# Reading a minibinder interface, swap by swap

The target is a MORN repeat variant from Salipaludibacillus aurantiacus: MVKYNVVKIEYHDKNGKKIKFDCQDVELFDNTPEYTGYWSAERVTYKDFRLTEKNRSQFIFYTDQHIRLEGRGAVQSNGQNGYSIIGEGELVRK

The starting binder has 94 residues: SKIEKAMALIQARDPNNIEEIADLFFDILMEADDENEDDPESQAFVEKLLDIFFDAVSDYHDLEQSKGSKDEKAKIHAQIFDKFETIVSALAKQ

The predicted pose of the binder on its target:
Amino acid sequence: MVKYNVVKIEYHDKNGKKIKFDCQDVELFDNTPEYTGYWSAERVTYKDFRLTEKNRSQFIFYTDQHIRLEGRGAVQSNGQNGYSIIGEGELVRK
Amino acid sequence: SKIEKAMALIQARDPNNIEEIADLFFDILMEADDENEDDPESQAFVEKLLDIFFDAVSDYHDLEQSKGSKDEKAKIHAQIFDKFETIVSALAKQ
């Protein structure tokens, strides 16, 4: 398992508009070496996730080591404590 | 300015400076990406530089895990600095 500290997340909404937001305390866990397609970003507090009709997207993660990662994921609500992005496939360094 | 600082650090071609140069470029390029999102020509310019930057960062992190010879590692460091030079030269022309 590899862990990254995420500083910014990027995706496109259903209308194709690029959405970027800064992150605090977001951890990206990459288990793909052991479990294909198992990655997640945890404690994402971006409120507009609840307003999007599309819960799946290609997400771009920017880390505090300046690594850029991309993967397809599904947004999952964790109640009022924010969201998880649950990976559906590889997380690829770009 | 951050560009002038990056230029000076790049000229030394000292691998110990790579992380500081990466910090400077990440700040410069991510801010430029946010500021130019409404201008397609400027956005394409910034995205090209971001791609070069993240290629260099990827090379840097791969080098940390490599078992290559001293000469092979020096070649990769030179490639990273060539990419940094390309970025700073393009930024200085604006």

The site lies mostly on the target's strands. Val7, Tyr62, His66 and Ile67 offer surfaces for packing, while Lys8, Lys18, Lys20, Arg68 and, in a loop, Arg93 supply positive charge. The binder presents its second and third helices, with Phe26, Met30 and Phe54 against Tyr62 and acidic residues facing those charges.

Every structure and binding outcome here is computed, and none comes from an assay. Each design is compared with the parent, the best binder so far.

## Design 1

Is binding better after swapping glutamate 47 to alanine, phenylalanine 53 to glutamate and serine 58 to alanine? No, it is predicted to be far worse. The alanines give up a salt bridge to target Lys18 and a hydrogen bond to target Arg93. Glu53 gains a hydrogen bond to target His66, but putting charge in place of a hydrophobic ring may be costly.

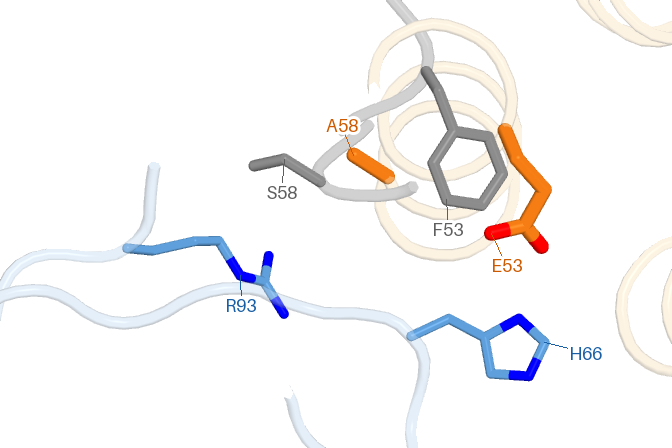
Phenylalanine 53 to glutamate and serine 58 to alanine near target His66 and Arg93, with old side chains gray, new ones orange and target residues blue. Here and below, any dashes link polar atoms that lie close in one sampled model; the description keeps to bonds found in a majority of the models.

## Design 2

True or false: swapping alanine 22 to glutamine, methionine 30 to tryptophan and aspartate 51 to tryptophan loosens binding. True: predicted binding falls sharply, and no reliable complex emerges. Met30 lies against target Lys8 and Tyr62, where tryptophan may be too bulky. At 51, tryptophan cannot replace the salt bridge to target Arg68.

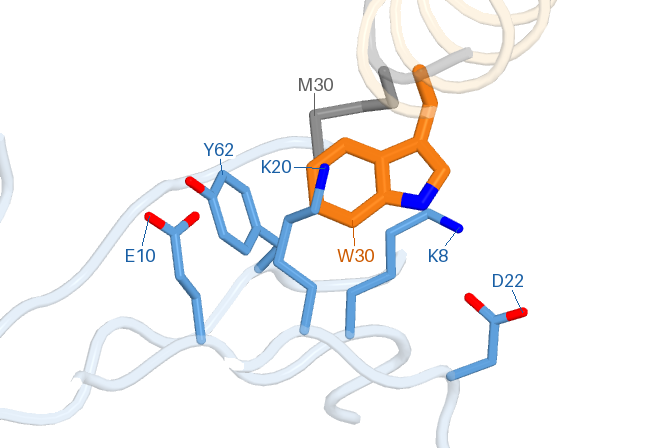
Methionine 30 to tryptophan, with target Lys8, Glu10, Lys20, Asp22 and Tyr62.

## Design 3

Does swapping aspartate 23 to glutamine, glutamate 47 to tyrosine and phenylalanine 54 to lysine tighten or loosen binding? It loosens it greatly in the prediction, leaving the binder's placement uncertain. Phe54 rests on target Tyr62, His66 and Arg68, and lysine would bring like charge toward that arginine. The acids that engage target His66 and Lys18 are gone too.

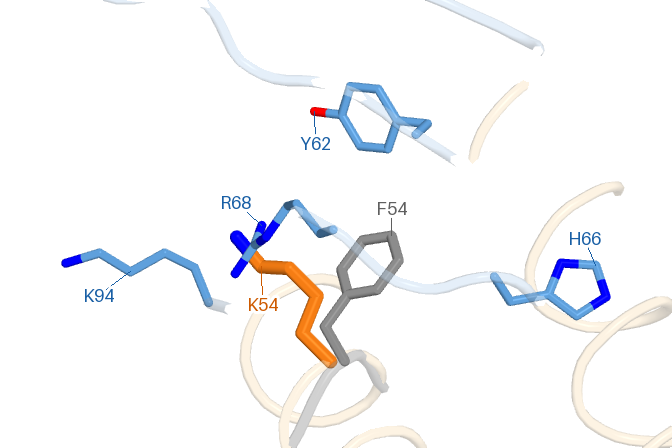
Phenylalanine 54 to lysine, overlaid on the parent's pose, with target Tyr62, His66, Arg68 and Lys94.

## Design 4

Are aspartate 23 to alanine and methionine 30 to leucine worth keeping? Yes, predicted binding improves. Ala23 only grazes target His66, giving up a hydrogen bond, while Leu30 holds target Tyr62 but leaves Lys8. Binder Phe54 now reaches target Ile67, though binder Phe53 and Val57 leave His66. Perhaps shedding a partly buried charge helps, or leucine's lower flexibility does. Both swaps enter the new parent.

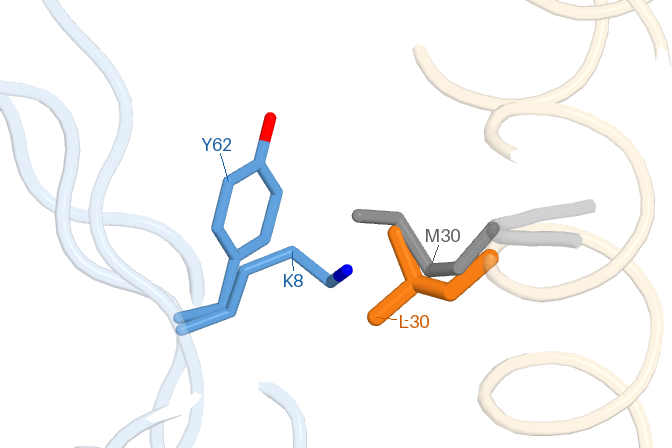
Methionine 30 to leucine, with target Lys8 and Tyr62.

## Design 5

After phenylalanine 26 to proline and phenylalanine 54 to arginine, is binding more or less avid? Much less, the model suggests, with no dependable docking. Together these rings cover target Val7, Tyr62, His66, Ile67 and Arg68. Proline probably also disturbs helix 2, and arginine adds charge beside target Arg68.

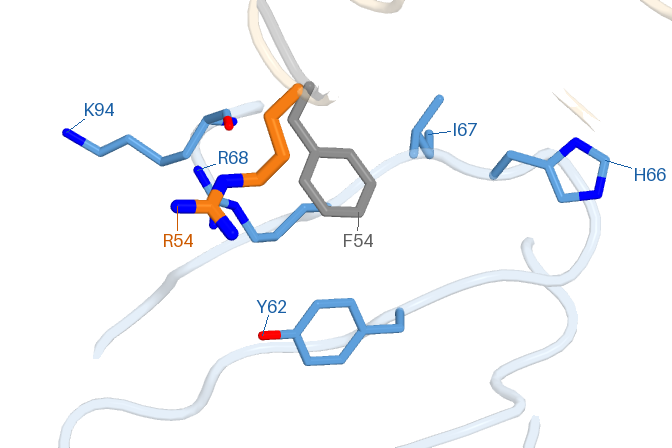
Phenylalanine 54 to arginine, overlaid on the parent's pose, with target Tyr62, His66, Ile67, Arg68 and Lys94.

## Design 6

Do leucine 30 to isoleucine and leucine 50 to isoleucine favor binding? They strongly disfavor it in the prediction. Ile30 keeps target Tyr62 and adds Lys8, while residue 50 just brushes target Arg68 either way. The contacts do not explain this loss.

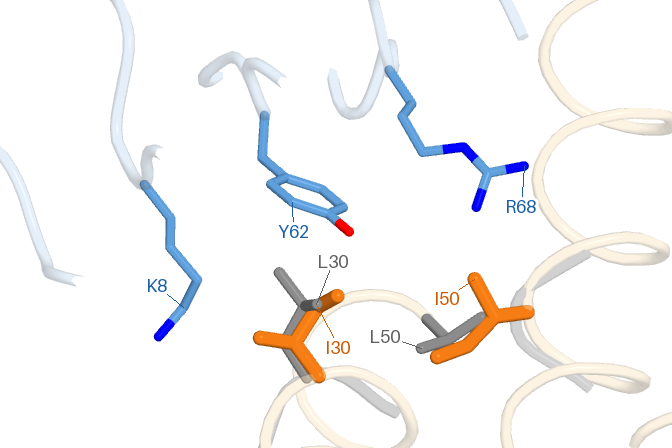
Leucines 30 and 50 to isoleucine, with target Lys8, Tyr62 and Arg68.

## Design 7

Is binding better after alanine 22 to methionine and leucine 30 to valine? No, it is predicted to be about unchanged. Met22 only skims target Gln65 and His66. The shorter Val30 trades target Tyr62 for Lys8, and binder Val57 regains target His66, so small gains and losses may cancel. The parent stays.

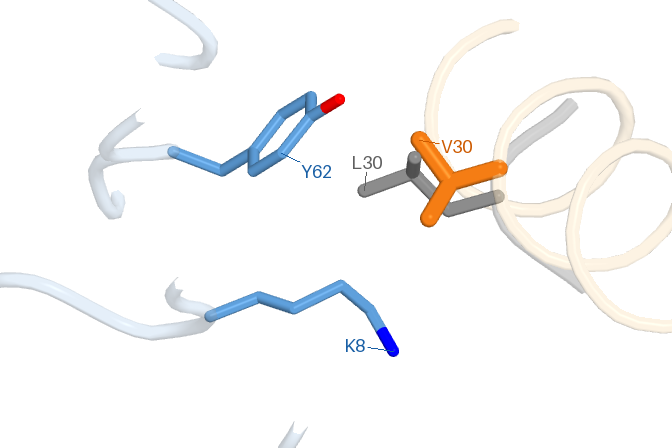
Leucine 30 to valine, with target Lys8 and Tyr62.

## Design 8

True or false: alanine 22 to glutamine, alanine 23 to asparagine and glutamate 37 to threonine weaken binding. True, and the predicted drop is large. Asn23 restores a hydrogen bond to target His66, but Gln22 finds no lasting partner, and Thr37, in a loop, loses the salt bridge to target Lys20. Binder Ser58 and Asp62 also release target Arg93, although binder His61 now bonds to it. The lost charge pairs may outweigh the new hydrogen bonds.

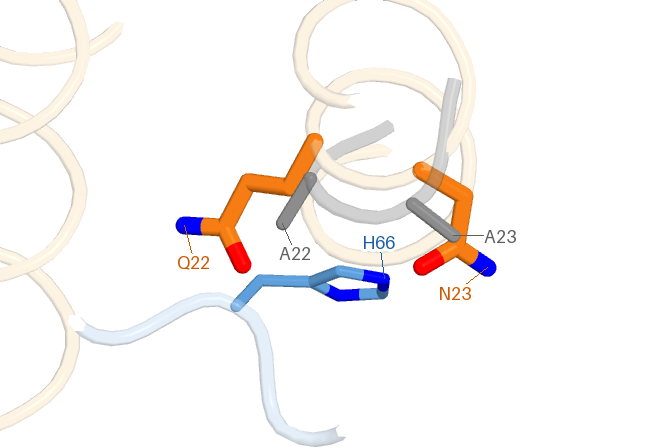
Alanine 23 to asparagine and alanine 22 to glutamine, with target His66.

## Design 9

With alanine 22 to isoleucine, serine 58 to asparagine and alanine 74 to glycine, is binding tighter or looser? Tighter, as modelled. Ile22 packs against target His66, which alanine hardly reached, while binder Phe54 leaves that histidine. Asn58 keeps the hydrogen bond to target Arg93 and also lies against it. Residue 74, in helix 4, stays clear of the target. The added packing plausibly helps, though no swap is tested alone. All three pass into the new parent.

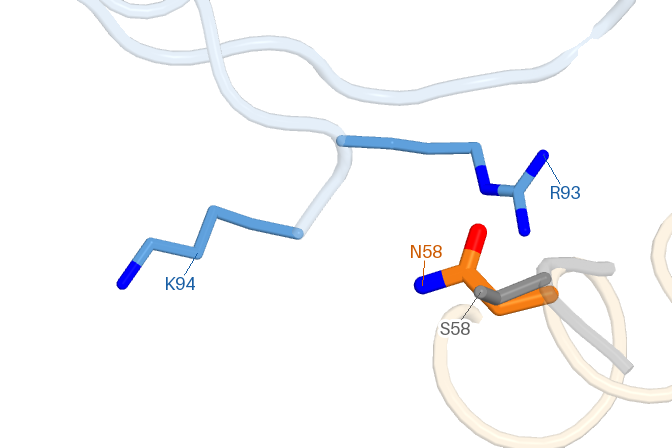
Serine 58 to asparagine, with target Arg93 and Lys94.

## Design 10

Would phenylalanine 26 to leucine, leucine 30 to alanine and glutamate 47 to methionine be worth adopting? No, predicted binding declines steeply, and the model cannot settle on a complex. The first two swaps shrink the surface covering target Val7, Lys8, Tyr62 and His66, and the third removes the partner of target Lys18. Staying hydrophobic may not suffice without size and shape.

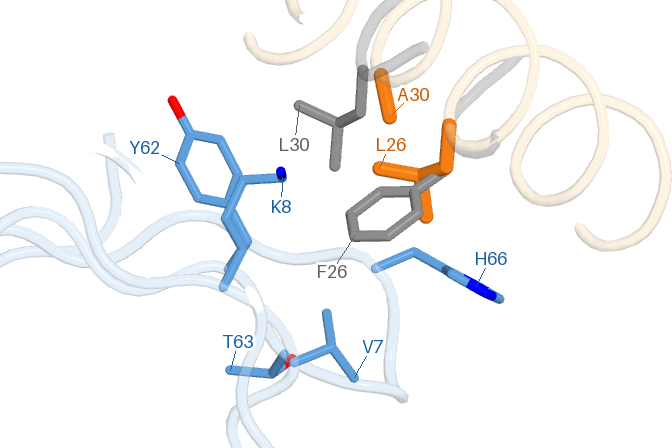
Phenylalanine 26 to leucine and leucine 30 to alanine, overlaid on the parent's pose, with target Val7, Lys8, Tyr62, Thr63 and His66.

## Design 11

After glutamate 47 to tryptophan and phenylalanine 54 to serine, is binding more or less avid? Less, by the prediction. Trp47 trades the salt bridge to target Lys18 for packing on Arg68. Little Ser54 abandons target Tyr62 and Ile67, scarcely reaching Arg68 and Lys94. The new ring apparently cannot make up for these losses.

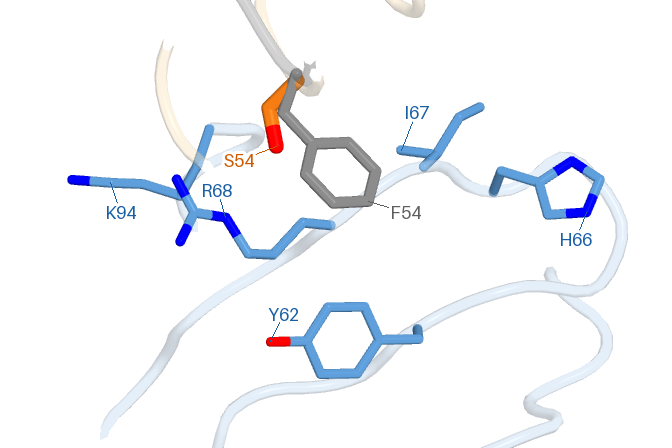
Phenylalanine 54 to serine, with target Tyr62, His66, Ile67, Arg68 and Lys94.

## Design 12

Do aspartate 51 to glutamate, phenylalanine 54 to aspartate and asparagine 58 to glutamine favor binding? They are predicted to disfavor it. Asp54 takes up the salt bridge to target Arg68 that Glu51 drops, but leaves target Tyr62 and Ile67. Gln58 still bonds to target Arg93, without the packing. Binder Glu47 turns from target Lys18 to Arg68, and bridges to target Lys20 and Arg93 break. Matching the local charge seems a poor substitute for the ring.

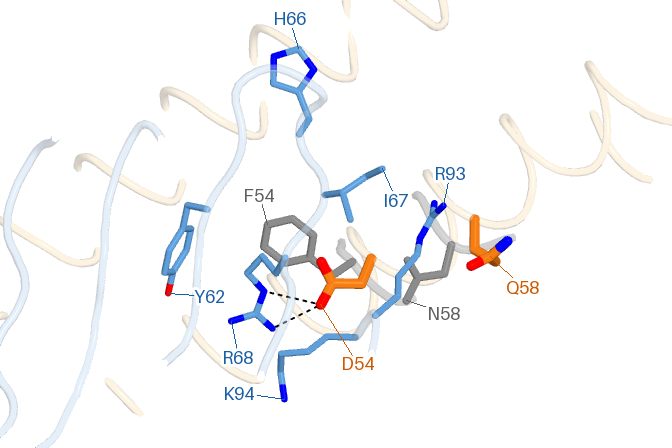
Phenylalanine 54 to aspartate and asparagine 58 to glutamine, with target Tyr62, His66, Ile67, Arg68, Arg93 and Lys94.

## Design 13

Is binding better after phenylalanine 26 to asparagine, glutamate 37 to lysine and glutamate 47 to histidine? No, it is computed to be much worse, with no trustworthy placement. Asparagine offers little to the patch around target Val7 and Tyr62. Target Lys18 loses its acidic partner, and target Lys20 would face a like charge.

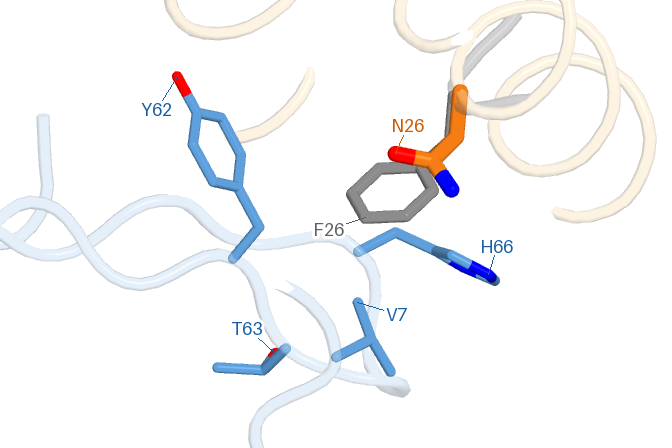
Phenylalanine 26 to asparagine, overlaid on the parent's pose, with target Val7, Tyr62, Thr63 and His66.

## Design 14

True or false: phenylalanine 26 to tyrosine, glutamate 37 to phenylalanine and phenylalanine 54 to methionine reduce binding. True: the predicted loss is large and the docking uncertain. Tyrosine may bury a hydroxyl near target Val7, methionine lacks a flat face for target Tyr62, and Phe37 cannot form a salt bridge with target Lys20. Any of these could be responsible.

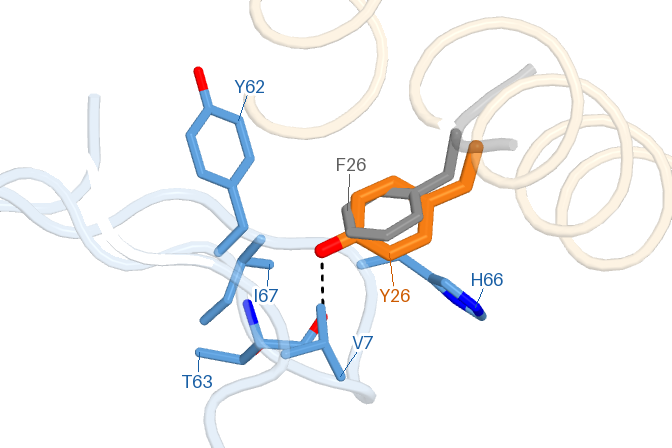
Phenylalanine 26 to tyrosine, with target Val7, Tyr62, Thr63, His66 and Ile67.

## Design 15

Do aspartate 33 to glutamate and phenylalanine 54 to glutamine tighten or loosen binding? They loosen it greatly in the model, which finds no convincing complex. Asp33 pairs with target Lys20 but sits near target Glu10, so a longer acid might worsen that repulsion. Glutamine puts a polar amide where a ring covers target Tyr62, Ile67 and Arg68.

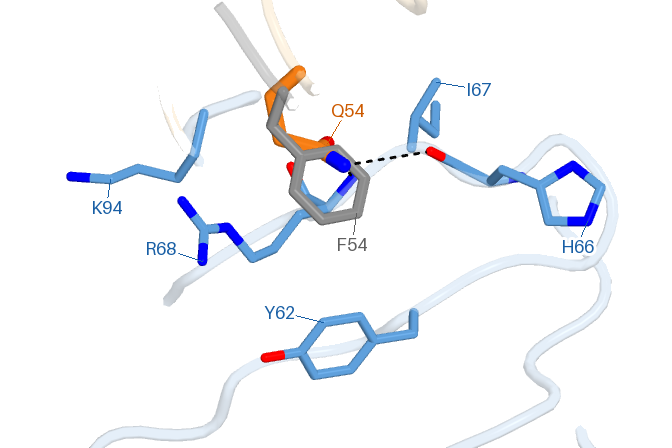
Phenylalanine 54 to glutamine, with target Tyr62, His66, Ile67, Arg68 and Lys94.

## Design 16

Are histidine 61 to leucine and isoleucine 87 to valine worth keeping? Not especially; predicted binding barely changes. Residue 61 moves from target Ile67 to Arg93, perhaps an even trade, and residue 87 in helix 4 has no steady hold on the target before or after. The parent stays.

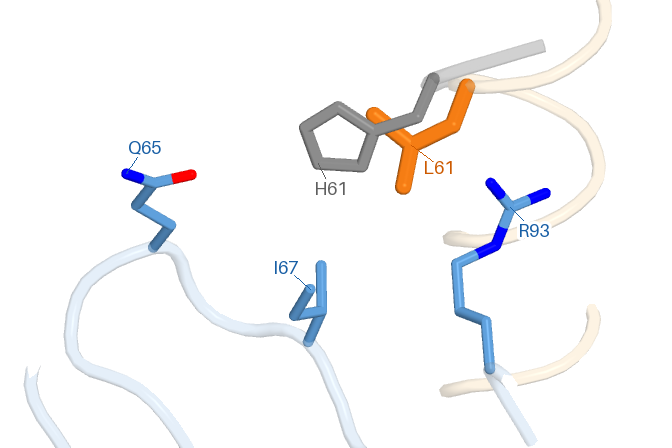
Histidine 61 to leucine, with target Gln65, Ile67 and Arg93.

## What the target wants

The overall best is design 9, predicted to bind better than the start through a confidently modelled interface. It carries Ile22, Ala23, Leu30, Asn58 and Gly74: SKIEKAMALIQARDPNNIEEIIALFFDILLEADDENEDDPESQAFVEKLLDIFFDAVNDYHDLEQSKGSKDEKGKIHAQIFDKFETIVSALAKQ

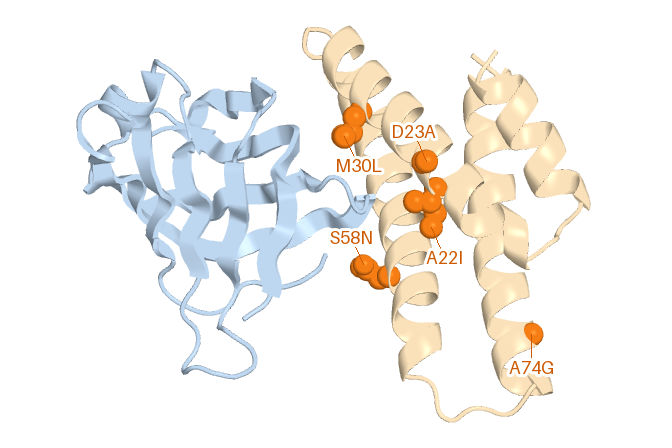
The final complex, with the target pale blue, the binder pale orange and side chains that differ from the start as orange spheres.

The predictions favor a hydrophobic center, with binder Phe26 on target Val7, Tyr62 and His66, and binder Phe54 on target Tyr62, Ile67 and Arg68. Every design replacing either ring fares worse, though always alongside other swaps. Beside them, the favored combination is leucine at 30, isoleucine at 22 against target His66 and a small alanine at 23. Binder Val57 and His61 cover target Ile67, and 61 appears to tolerate leucine.

Around that center, the predictions favor acids facing the target's positive charges: binder Asp33 and Glu37 for Lys20, Asp34 for Lys8, Glu47 for Lys18, Asp51 for Arg68 and Asp62 for Arg93. Binder Asn58 adds both a hydrogen bond and packing at that last arginine.

They argue against shrinking either central ring or making it polar, stripping away the surrounding acids, and adding positive charge opposite the target's own. An extra hydrogen bond to target His66 is no assurance of better predicted binding.